The target was the CXXX repeat peptide modification system protein from Dubosiella, possibly a single domain of it.

Target sequence: MNIEYALSDEDLEFIKNVFEKKLALEALIKSEGISANLMKDLISTYSQINAEYTNWWSKKIKELNLENSNYELQVDFENKRIVNI

Starting nanobody, numbered sequentially along the chain: EVQLVESGGGLVQPGGSLRLSCAASGSISDNIPVAWYRQAPGKGRELVAGIVPGDLTIYADSVKGRFTISRDNAKNTLYLQMNSLRPEDTAVYYCAFWLDDYSNGITLRYWGQGTLVTVSS

Co-folded model of the target and the binder:
């Protein structure tokens, strides 16, 4: 079964912003030359951003009634929708 | 290919200020991090300050409150304002950005040539 769920502009902007922050923080955390204290700050910030990402998906999975499914979902930013892989 | 050119280094007395600039010759995407690193004599490079998407800034504890990172997207330039300089800030300062290689999913970091900052009485 194909899943296609249109996202509002507000939802799309939110998840795009969170996803971009998530990727950027991952790149910094993987880099070298980071002191132990700075790494703690980066990981704390990343945990907050990752929680926002996970919470958004949890809400969308509930809205789609897919809590008990095995679908792999992603955001299609070009077509502004959630789709299954 | 992107080239980075740092400038603004020099000799300054403790308590003084310098503003470093990093001009990029190629396109720098708004969705990747940009940063300043430094390398003091006999030490490895360390991250000093960074910007991530949404203008989120990070700083090493040693420079918080004294250094400010910023960028000017119109000029494709990254800045580091350094105030209340201390002798332990003496280092070669490098700007850095990451290249997001969609083909490999590997983010490669590029450095400029560096600009020397010496804080000495």
């Amino acid at each position: 079964m194909n899943i296609e769920y249109a996202l509002s502009d507000e939802d799309l902007e939110f998840i795009k912003n969170v996803f971009e922050k998530k990727l950027a923080l991952e790149a910094l955390i993987k880099s070298e030359g980071i002191s132990a204290n700075l790494m703690k700050d980066l990981i704390s910030t990343y945990s907050q951003i990752n929680a926002e990402y996970t919470n958004w998906w949890s809400k969308k999975i509930k809205e789609l009634n897919l809590e008990n499914s095995n679908y792999e979902l992603q955001v299609d930013f070009e077509n502004k929708r959630i789709v299954n892989i | 290919e992107v080239q980075l050119v740092e400038s603004g280094g020099g000799l300054v007395q403790p308590g003084g200020s310098l503003r470093l600039s990093c001009a990029a010759s190629g396109s720098i995407s708004d969705n990747i991090p940009v940063a300043w690193y430094r390398q003091a004599p006999g030490k490895g490079r360390e991250l000093v300050a960074g910007i991530v998407p949404g203008d989120l800034t990070i700083y090493a504890d040693s420079v918080k409150g004294r250094f400010t990172i910023s960028r000017d997207n119109a000029k494709n330039t990254l800045y580091l304002q350094m105030n209340s300089l201390r002798p332990e800030d003496t280092a070669v300062y490098y700007c850095a950005f990451w290249l997001d290689d969609y083909s490999n999913g590997i983010t490669l970091r590029y450095w400029g040539q560096g600009t020397l900052v010496t804080v000495s009485s």

All structures were generated by a model, and the effects on binding were predicted from them rather than measured.

## Mutant 1: I58R+W98Y

The binder's Ile58, in CDR2, lay against target Leu38 and Leu42, while Trp98, in CDR3, rested on target Leu28. The mutant was predicted to bind far more weakly than the starting design, which remained the running best. It had no reliable pose. A charge among leucines and a smaller aromatic ring were both plausible liabilities.

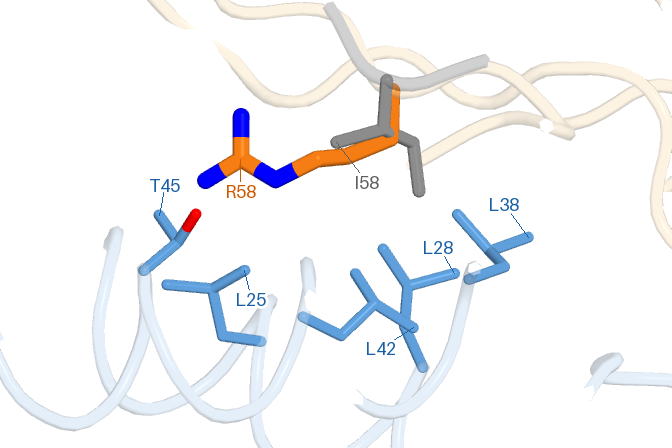
I58R overlaid on the earlier pose near Leu38 and Leu42, with the old side chain gray, the new one orange and target residues blue. Only one of the repeated predictions is pictured each time, with dashes for its possible hydrogen bonds; the description keeps to bonds found in a majority of the models.

## Mutant 2: W98Y

This time the tryptophan covering target Leu28 was changed alone. Tyrosine was expected to reduce affinity and was not kept. The model could not place the binder with confidence, but the broad indole may have covered this nonpolar spot better than a smaller, more polar phenol.

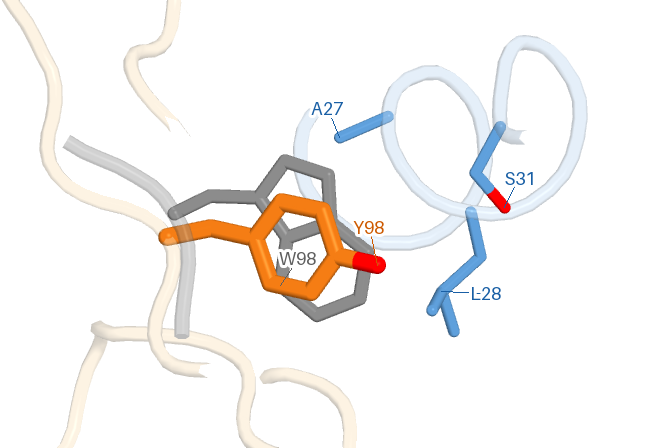
W98Y overlaid on the earlier pose, with target Ala27, Leu28 and Ser31.

## Mutant 3: L56P

Leu56, in CDR2, touched target Thr45. The proline mutant underperformed the running best in silico and was dropped. Its pose was uncertain; proline has less reach and restricts the backbone, either of which could have disturbed the loop.

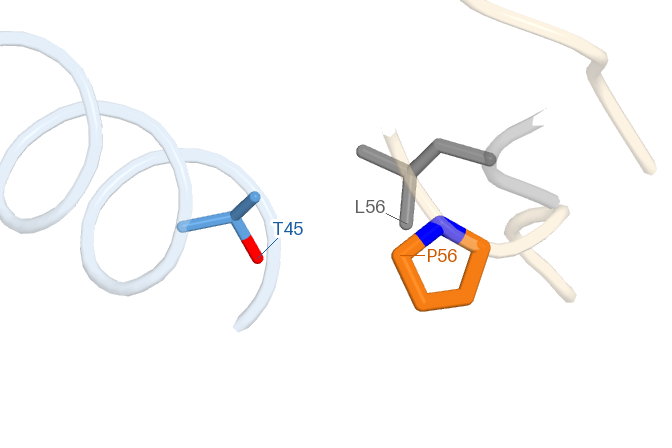
L56P overlaid on the earlier pose beside target Thr45.

## Mutant 4: I58A

Alanine replaced the isoleucine that met target Leu38 and Leu42. The change was expected to hurt, so Ile58 stayed. No dependable pose emerged, though a lone methyl group would probably leave a gap against the leucines.

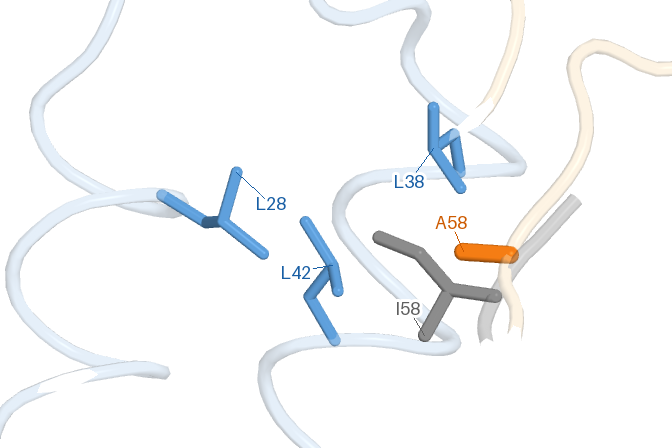
I58A with target Leu28, Leu38 and Leu42.

## Mutant 5: N31Q+V52N+I58V

Asn31, in CDR1, touched target Glu20. In CDR2, Val52 met target Leu28, and Ile58 met Leu38 and Leu42. Predicted binding was much weaker, and the mutant was discarded. Without a trustworthy pose the cause stayed open, although making position 52 polar and shortening position 58 might both have eroded hydrophobic packing.

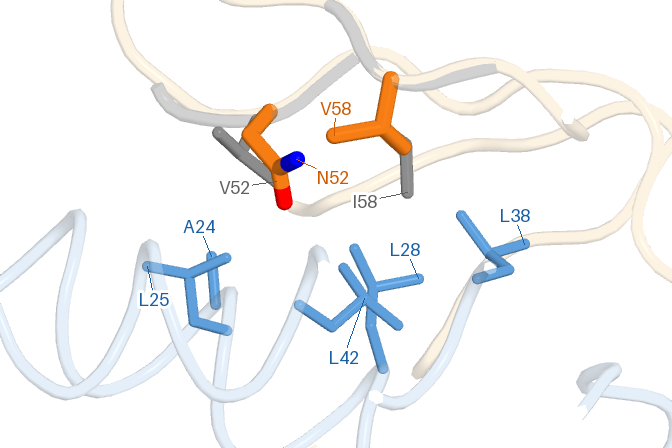
V52N and I58V overlaid on the earlier pose near target Leu28, Leu38 and Leu42.

## Mutant 6: P33D+Y59F

Pro33, in CDR1, sat on target Ala24 and Leu28, while Tyr59, in CDR2, only grazed target Leu38. Together the changes were expected to reduce affinity, and neither was kept. The binder's placement was unresolved. A carboxylate would be costly to bury against nonpolar residues, but its effect was not isolated.

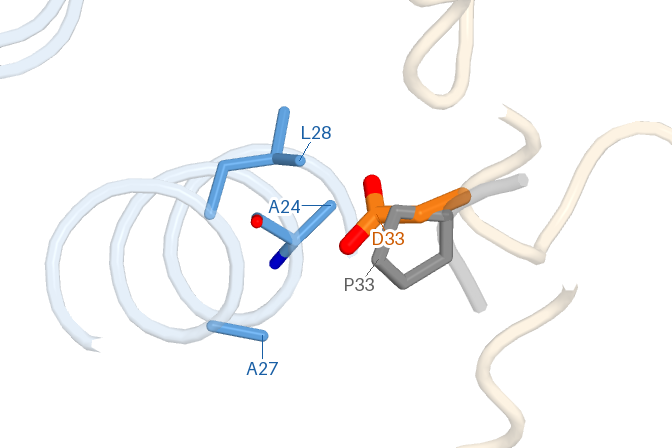
P33D with target Ala24, Ala27 and Leu28.

## Mutant 7: D100R+N104G

Neither Asp100 nor Asn104, both in CDR3, had a lasting contact with the target. This mutant outperformed the starting design in silico and became the running best. Arg100 brushed target Glu20 and Leu23, and Gly104 made no stable contact. Reversing a negative charge near Glu20 may have helped, as may the backbone freedom of glycine.

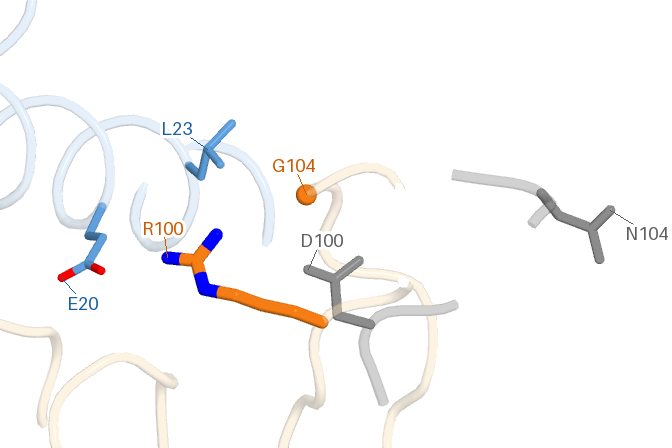
D100R and N104G with target Glu20 and Leu23.

## Mutant 8: P53K

Pro53, in CDR2, lay against target Glu20 and Ala24 in the running best. With lysine there, the binder was predicted to bind far more tightly, and the change was carried forward.

Lys53 formed a salt bridge with Glu20 and packed along target Asn17, Glu20 and Lys21. Its long aliphatic stem and charged tip probably suited this polar stretch of helix. CDR1 contacts shifted too: binder Ile32 gained target Glu20 and Ala24, and Pro33 gained Ala27. Binder Asn31, Leu47 and Val52 lost their packing on target Glu20, Ile34 and Leu28, respectively.

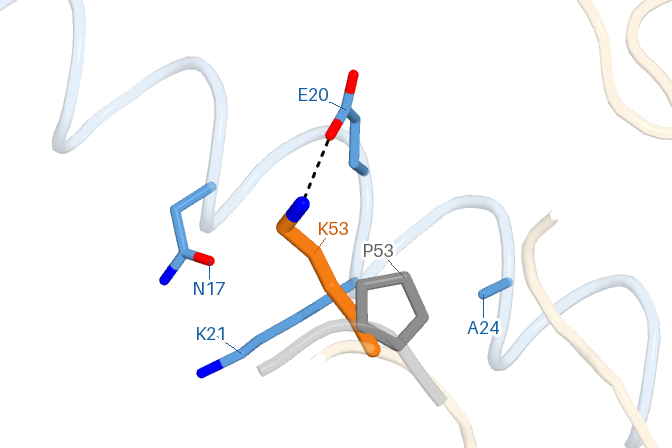
P53K with target Asn17, Glu20, Lys21 and Ala24.

## Mutant 9: W98Y+I106L+R109P

Within CDR3, Trp98 covered target Ala27 and Leu28, Ile106 touched Leu23, and Arg109 formed a salt bridge with Glu32. The combination underperformed badly in silico and was set aside. Tyr98 kept its packing and hydrogen-bonded to target Ser31, Leu106 moved to Ala27, and Pro109 lost the salt bridge. The recently gained CDR1 contacts also vanished, leaving several possible causes.

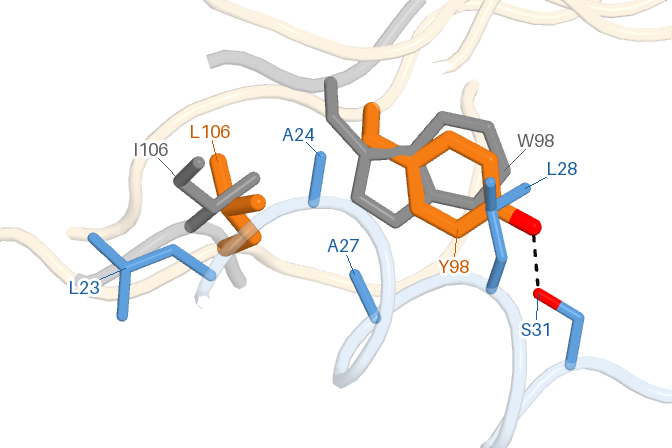
W98Y and I106L with target Leu23, Ala27, Leu28 and Ser31.

## Mutant 10: I58L

Ile58, still against target Leu38 and Leu42, was exchanged for its isomer. Predicted affinity was essentially unchanged, and the running best stood. Leu58 packed only on Leu42, suggesting that nonpolar bulk mattered more here than exact branching.

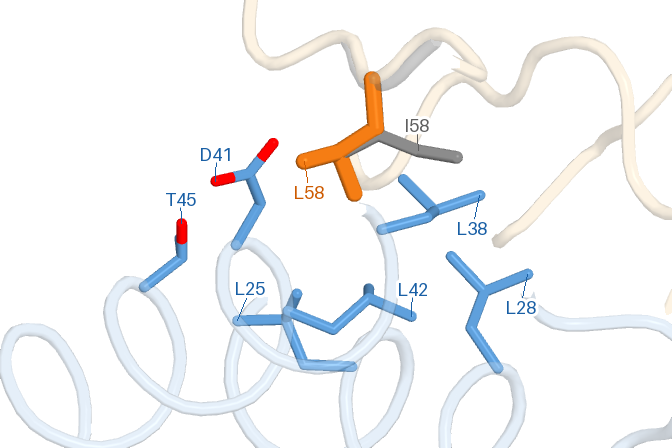
I58L with target residues including Leu38 and Leu42.

## Mutant 11: W98Y

Trp98, on target Ala27 and Leu28, was changed alone in the Lys53 background. A large loss of affinity was predicted, so tryptophan stayed. Tyr98 held Leu28 and hydrogen-bonded to target Ser31 but lost Ala27, while binder Ile32 and Pro33 again gave up their newer contacts. The hydrogen bond apparently could not replace the indole, which may also have supported the position of CDR1.

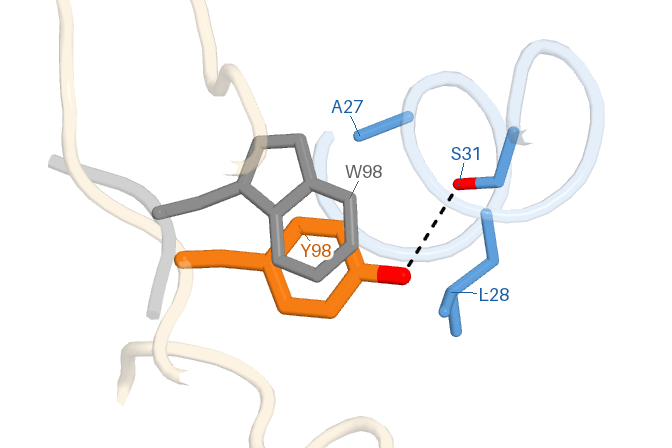
W98Y with target Ala27, Leu28 and Ser31.

## Mutant 12: W98Y+T107V

The change at Trp98, over target Ala27 and Leu28, was paired with one at Thr107, a CDR3 residue with no persistent target contact. The pair was expected to hurt greatly and was rejected. Val107 likewise stayed clear of the target, although binder Ile106 gained Ala27. Tyr98 and CDR1 behaved as in the preceding mutant, so the tyrosine probably accounted for the result.

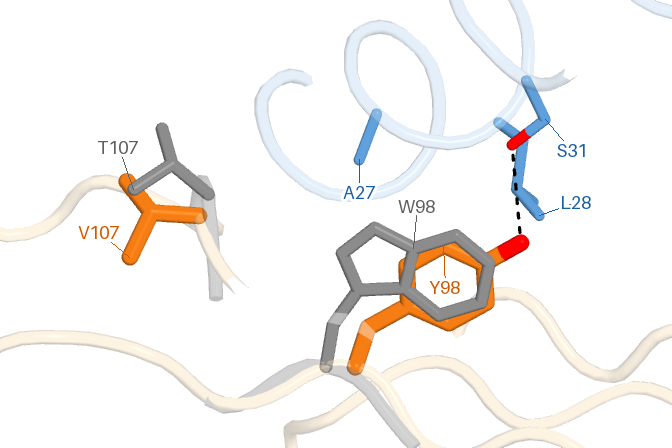
W98Y and T107V with target Ala27, Leu28 and Ser31.

## Mutant 13: L56Y+W98L

Leu56 touched target Lys21 and Thr45, and Trp98 lay over Ala27 and Leu28. This mutant was predicted to bind much more weakly than the running best and went no further. Tyr56 packed on and hydrogen-bonded to Thr45 but left Lys21. Leu98 merely skimmed target Ala24 and Ala27, and the same CDR1 contacts disappeared. Hydrophobicity alone seemed insufficient at position 98, though Tyr56 may have shared the blame.

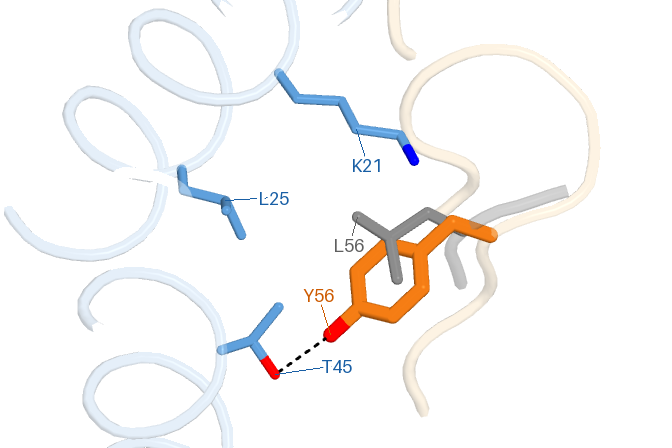
L56Y with target Lys21, Leu25 and Thr45.

## Mutant 14: P33A+L56I+I58L

Pro33 contacted target Ala24, Ala27 and Leu28; Leu56 met Lys21 and Thr45; and Ile58 met Leu38 and Leu42. The three changes were expected to enhance affinity, and all entered the running best.

Ile56 extended its packing to target Ile49, Leu58 held both leucines, and Ala33 only grazed Ala24. Binder Asp55 gained a salt bridge with target Lys21, and binder Asp61 no longer sat close to the like-charged target Asp41. Binder Ile32 and Arg100 packed on target Leu23, while Ile106 left it and Arg100 lost a salt bridge with Glu20. A better overall seating of CDR2 may explain the gain, but no single change could be credited.

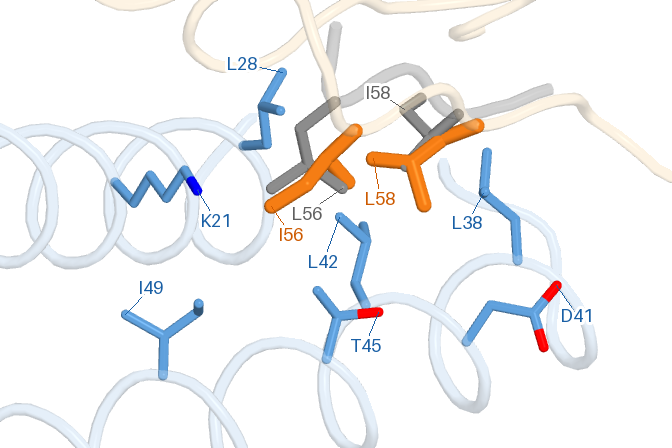
I58L and L56I with target Lys21, Leu38, Leu42, Thr45 and Ile49.

## Mutant 15: L58I

Leu58, against target Leu38 and Leu42, was returned to isoleucine. The two versions performed about equally in silico, and leucine was retained. Ile58 touched the same residues, implying that the preceding gain came from P33A, L56I or both.

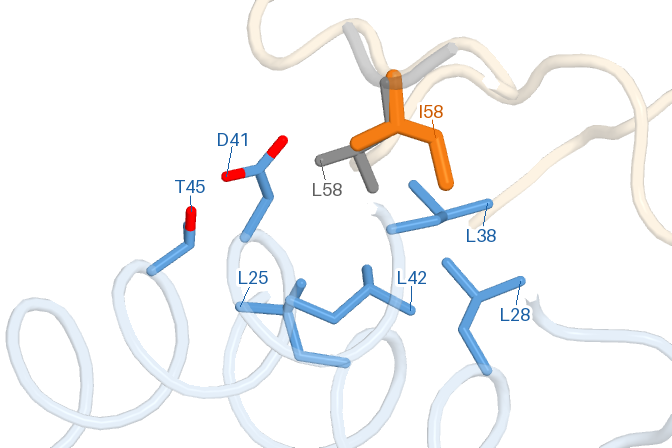
L58I with target residues including Leu38 and Leu42.

## Mutant 16: D55Y+I56L+Y102E

In CDR2, Asp55 was salt-bridged to target Lys21, and Ile56 touched Lys21, Thr45 and Ile49. Tyr102, in CDR3, packed against target Lys16, Phe19, Glu20 and Phe77 and hydrogen-bonded to Glu20. The mutant was predicted to bind more weakly and was not adopted.

Tyr55 took over the packing on Lys21, Thr45 and Ile49 but could not form the salt bridge, and Leu56 kept only Thr45. Glu102 disengaged, perhaps repelled by Glu20, and binder Lys53 lost some packing. These losses seemingly outweighed a restored salt bridge between binder Arg100 and Glu20.

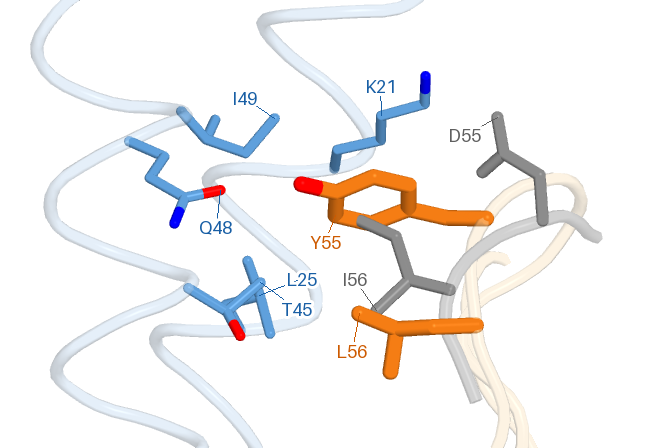
D55Y and I56L with target Lys21, Thr45 and Ile49.

## Mutant 17: K53N+I56K+W98Y

Lys53 lay along target Asn17, Glu20 and Lys21, pairing with the glutamate. Ile56 met target Lys21, Thr45 and Ile49, and Trp98 covered Ala27 and Leu28. Changing them together was expected to reduce affinity sharply, leaving the running best in place. Asn53, short and neutral, scarcely reached Glu20 and Lys21. Lys56 retained only Thr45, possibly repelled by Lys21. Tyr98 kept the tryptophan's contacts, although its earlier results made it a suspect too.

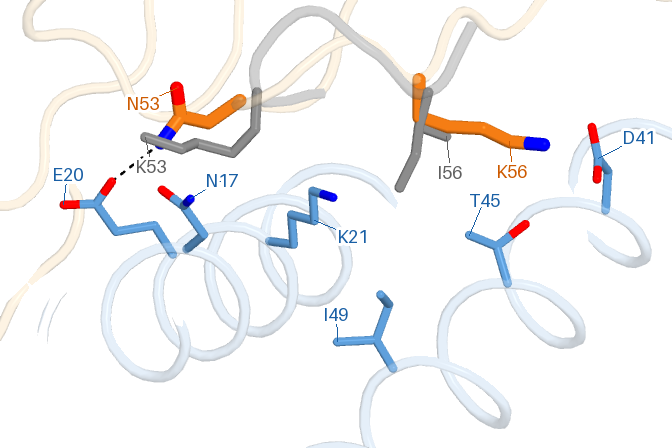
K53N and I56K with target Glu20, Lys21, Thr45 and Ile49.

## Mutant 18: K53Y+Y59F+Y102S

Lys53 held its salt bridge to target Glu20, Tyr59 lightly touched Leu38, and Tyr102 lay against Lys16, Phe19, Glu20 and Phe77. In silico, the mutant underperformed by a wide margin and was discarded. Tyr53 preserved the packing but not the salt bridge, Phe59 still only grazed Leu38, and Ser102 lost hold of the target. Although binder Arg100 again paired with Glu20, removing both the lysine's charge and the ring at position 102 probably cost more.

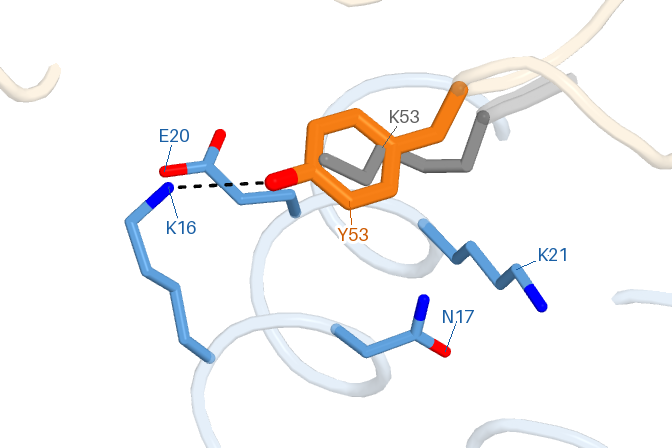
K53Y with target Lys16, Asn17, Glu20 and Lys21.

## What the predictions favored

The best design overall was mutant 14, carrying P33A+P53K+L56I+I58L+D100R+N104G. It had a confidently modelled interface and was predicted to bind far more tightly than the starting nanobody.

Final sequence: EVQLVESGGGLVQPGGSLRLSCAASGSISDNIAVAWYRQAPGKGRELVAGIVKGDITLYADSVKGRFTISRDNAKNTLYLQMNSLRPEDTAVYYCAFWLRDYSGGITLRYWGQGTLVTVSS

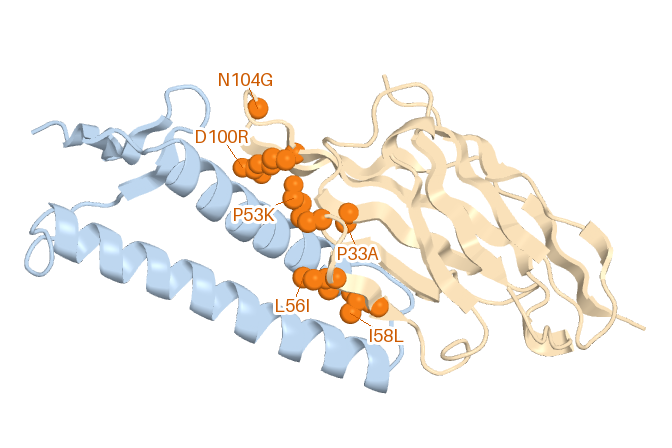
The final complex, with the target pale blue, the binder pale orange and side chains that differ from the start as orange spheres.

On the target's largely helical site, the predictions favored substantial nonpolar side chains: tryptophan at binder position 98 over Ala27 and Leu28, and leucine or isoleucine at 58 against Leu38 and Leu42. Isoleucine at 56, reaching target Ile49, and tyrosine at 102, against Phe19 and Phe77, also appeared suitable, though neither was tested alone.

Charged target residues were best met by complementary partners, most clearly Lys53 opposite Glu20. The final model also paired binder Asp55, Lys64 and Arg109 with target Lys21, Asp41 and Glu32, respectively. Framework residues Tyr37, Leu47 and Asp61, never varied, hydrogen-bonded to target Ser31, the Gly33 backbone and Asn37.

The predictions argued against tyrosine at 98, even when it gained a hydrogen bond, and against alanine at 58 or proline at 56. With less certainty, because these changes came in combinations, they disfavored placing charges against the nonpolar patches, removing the positive charge at 53, or giving up the aromatic ring at 102.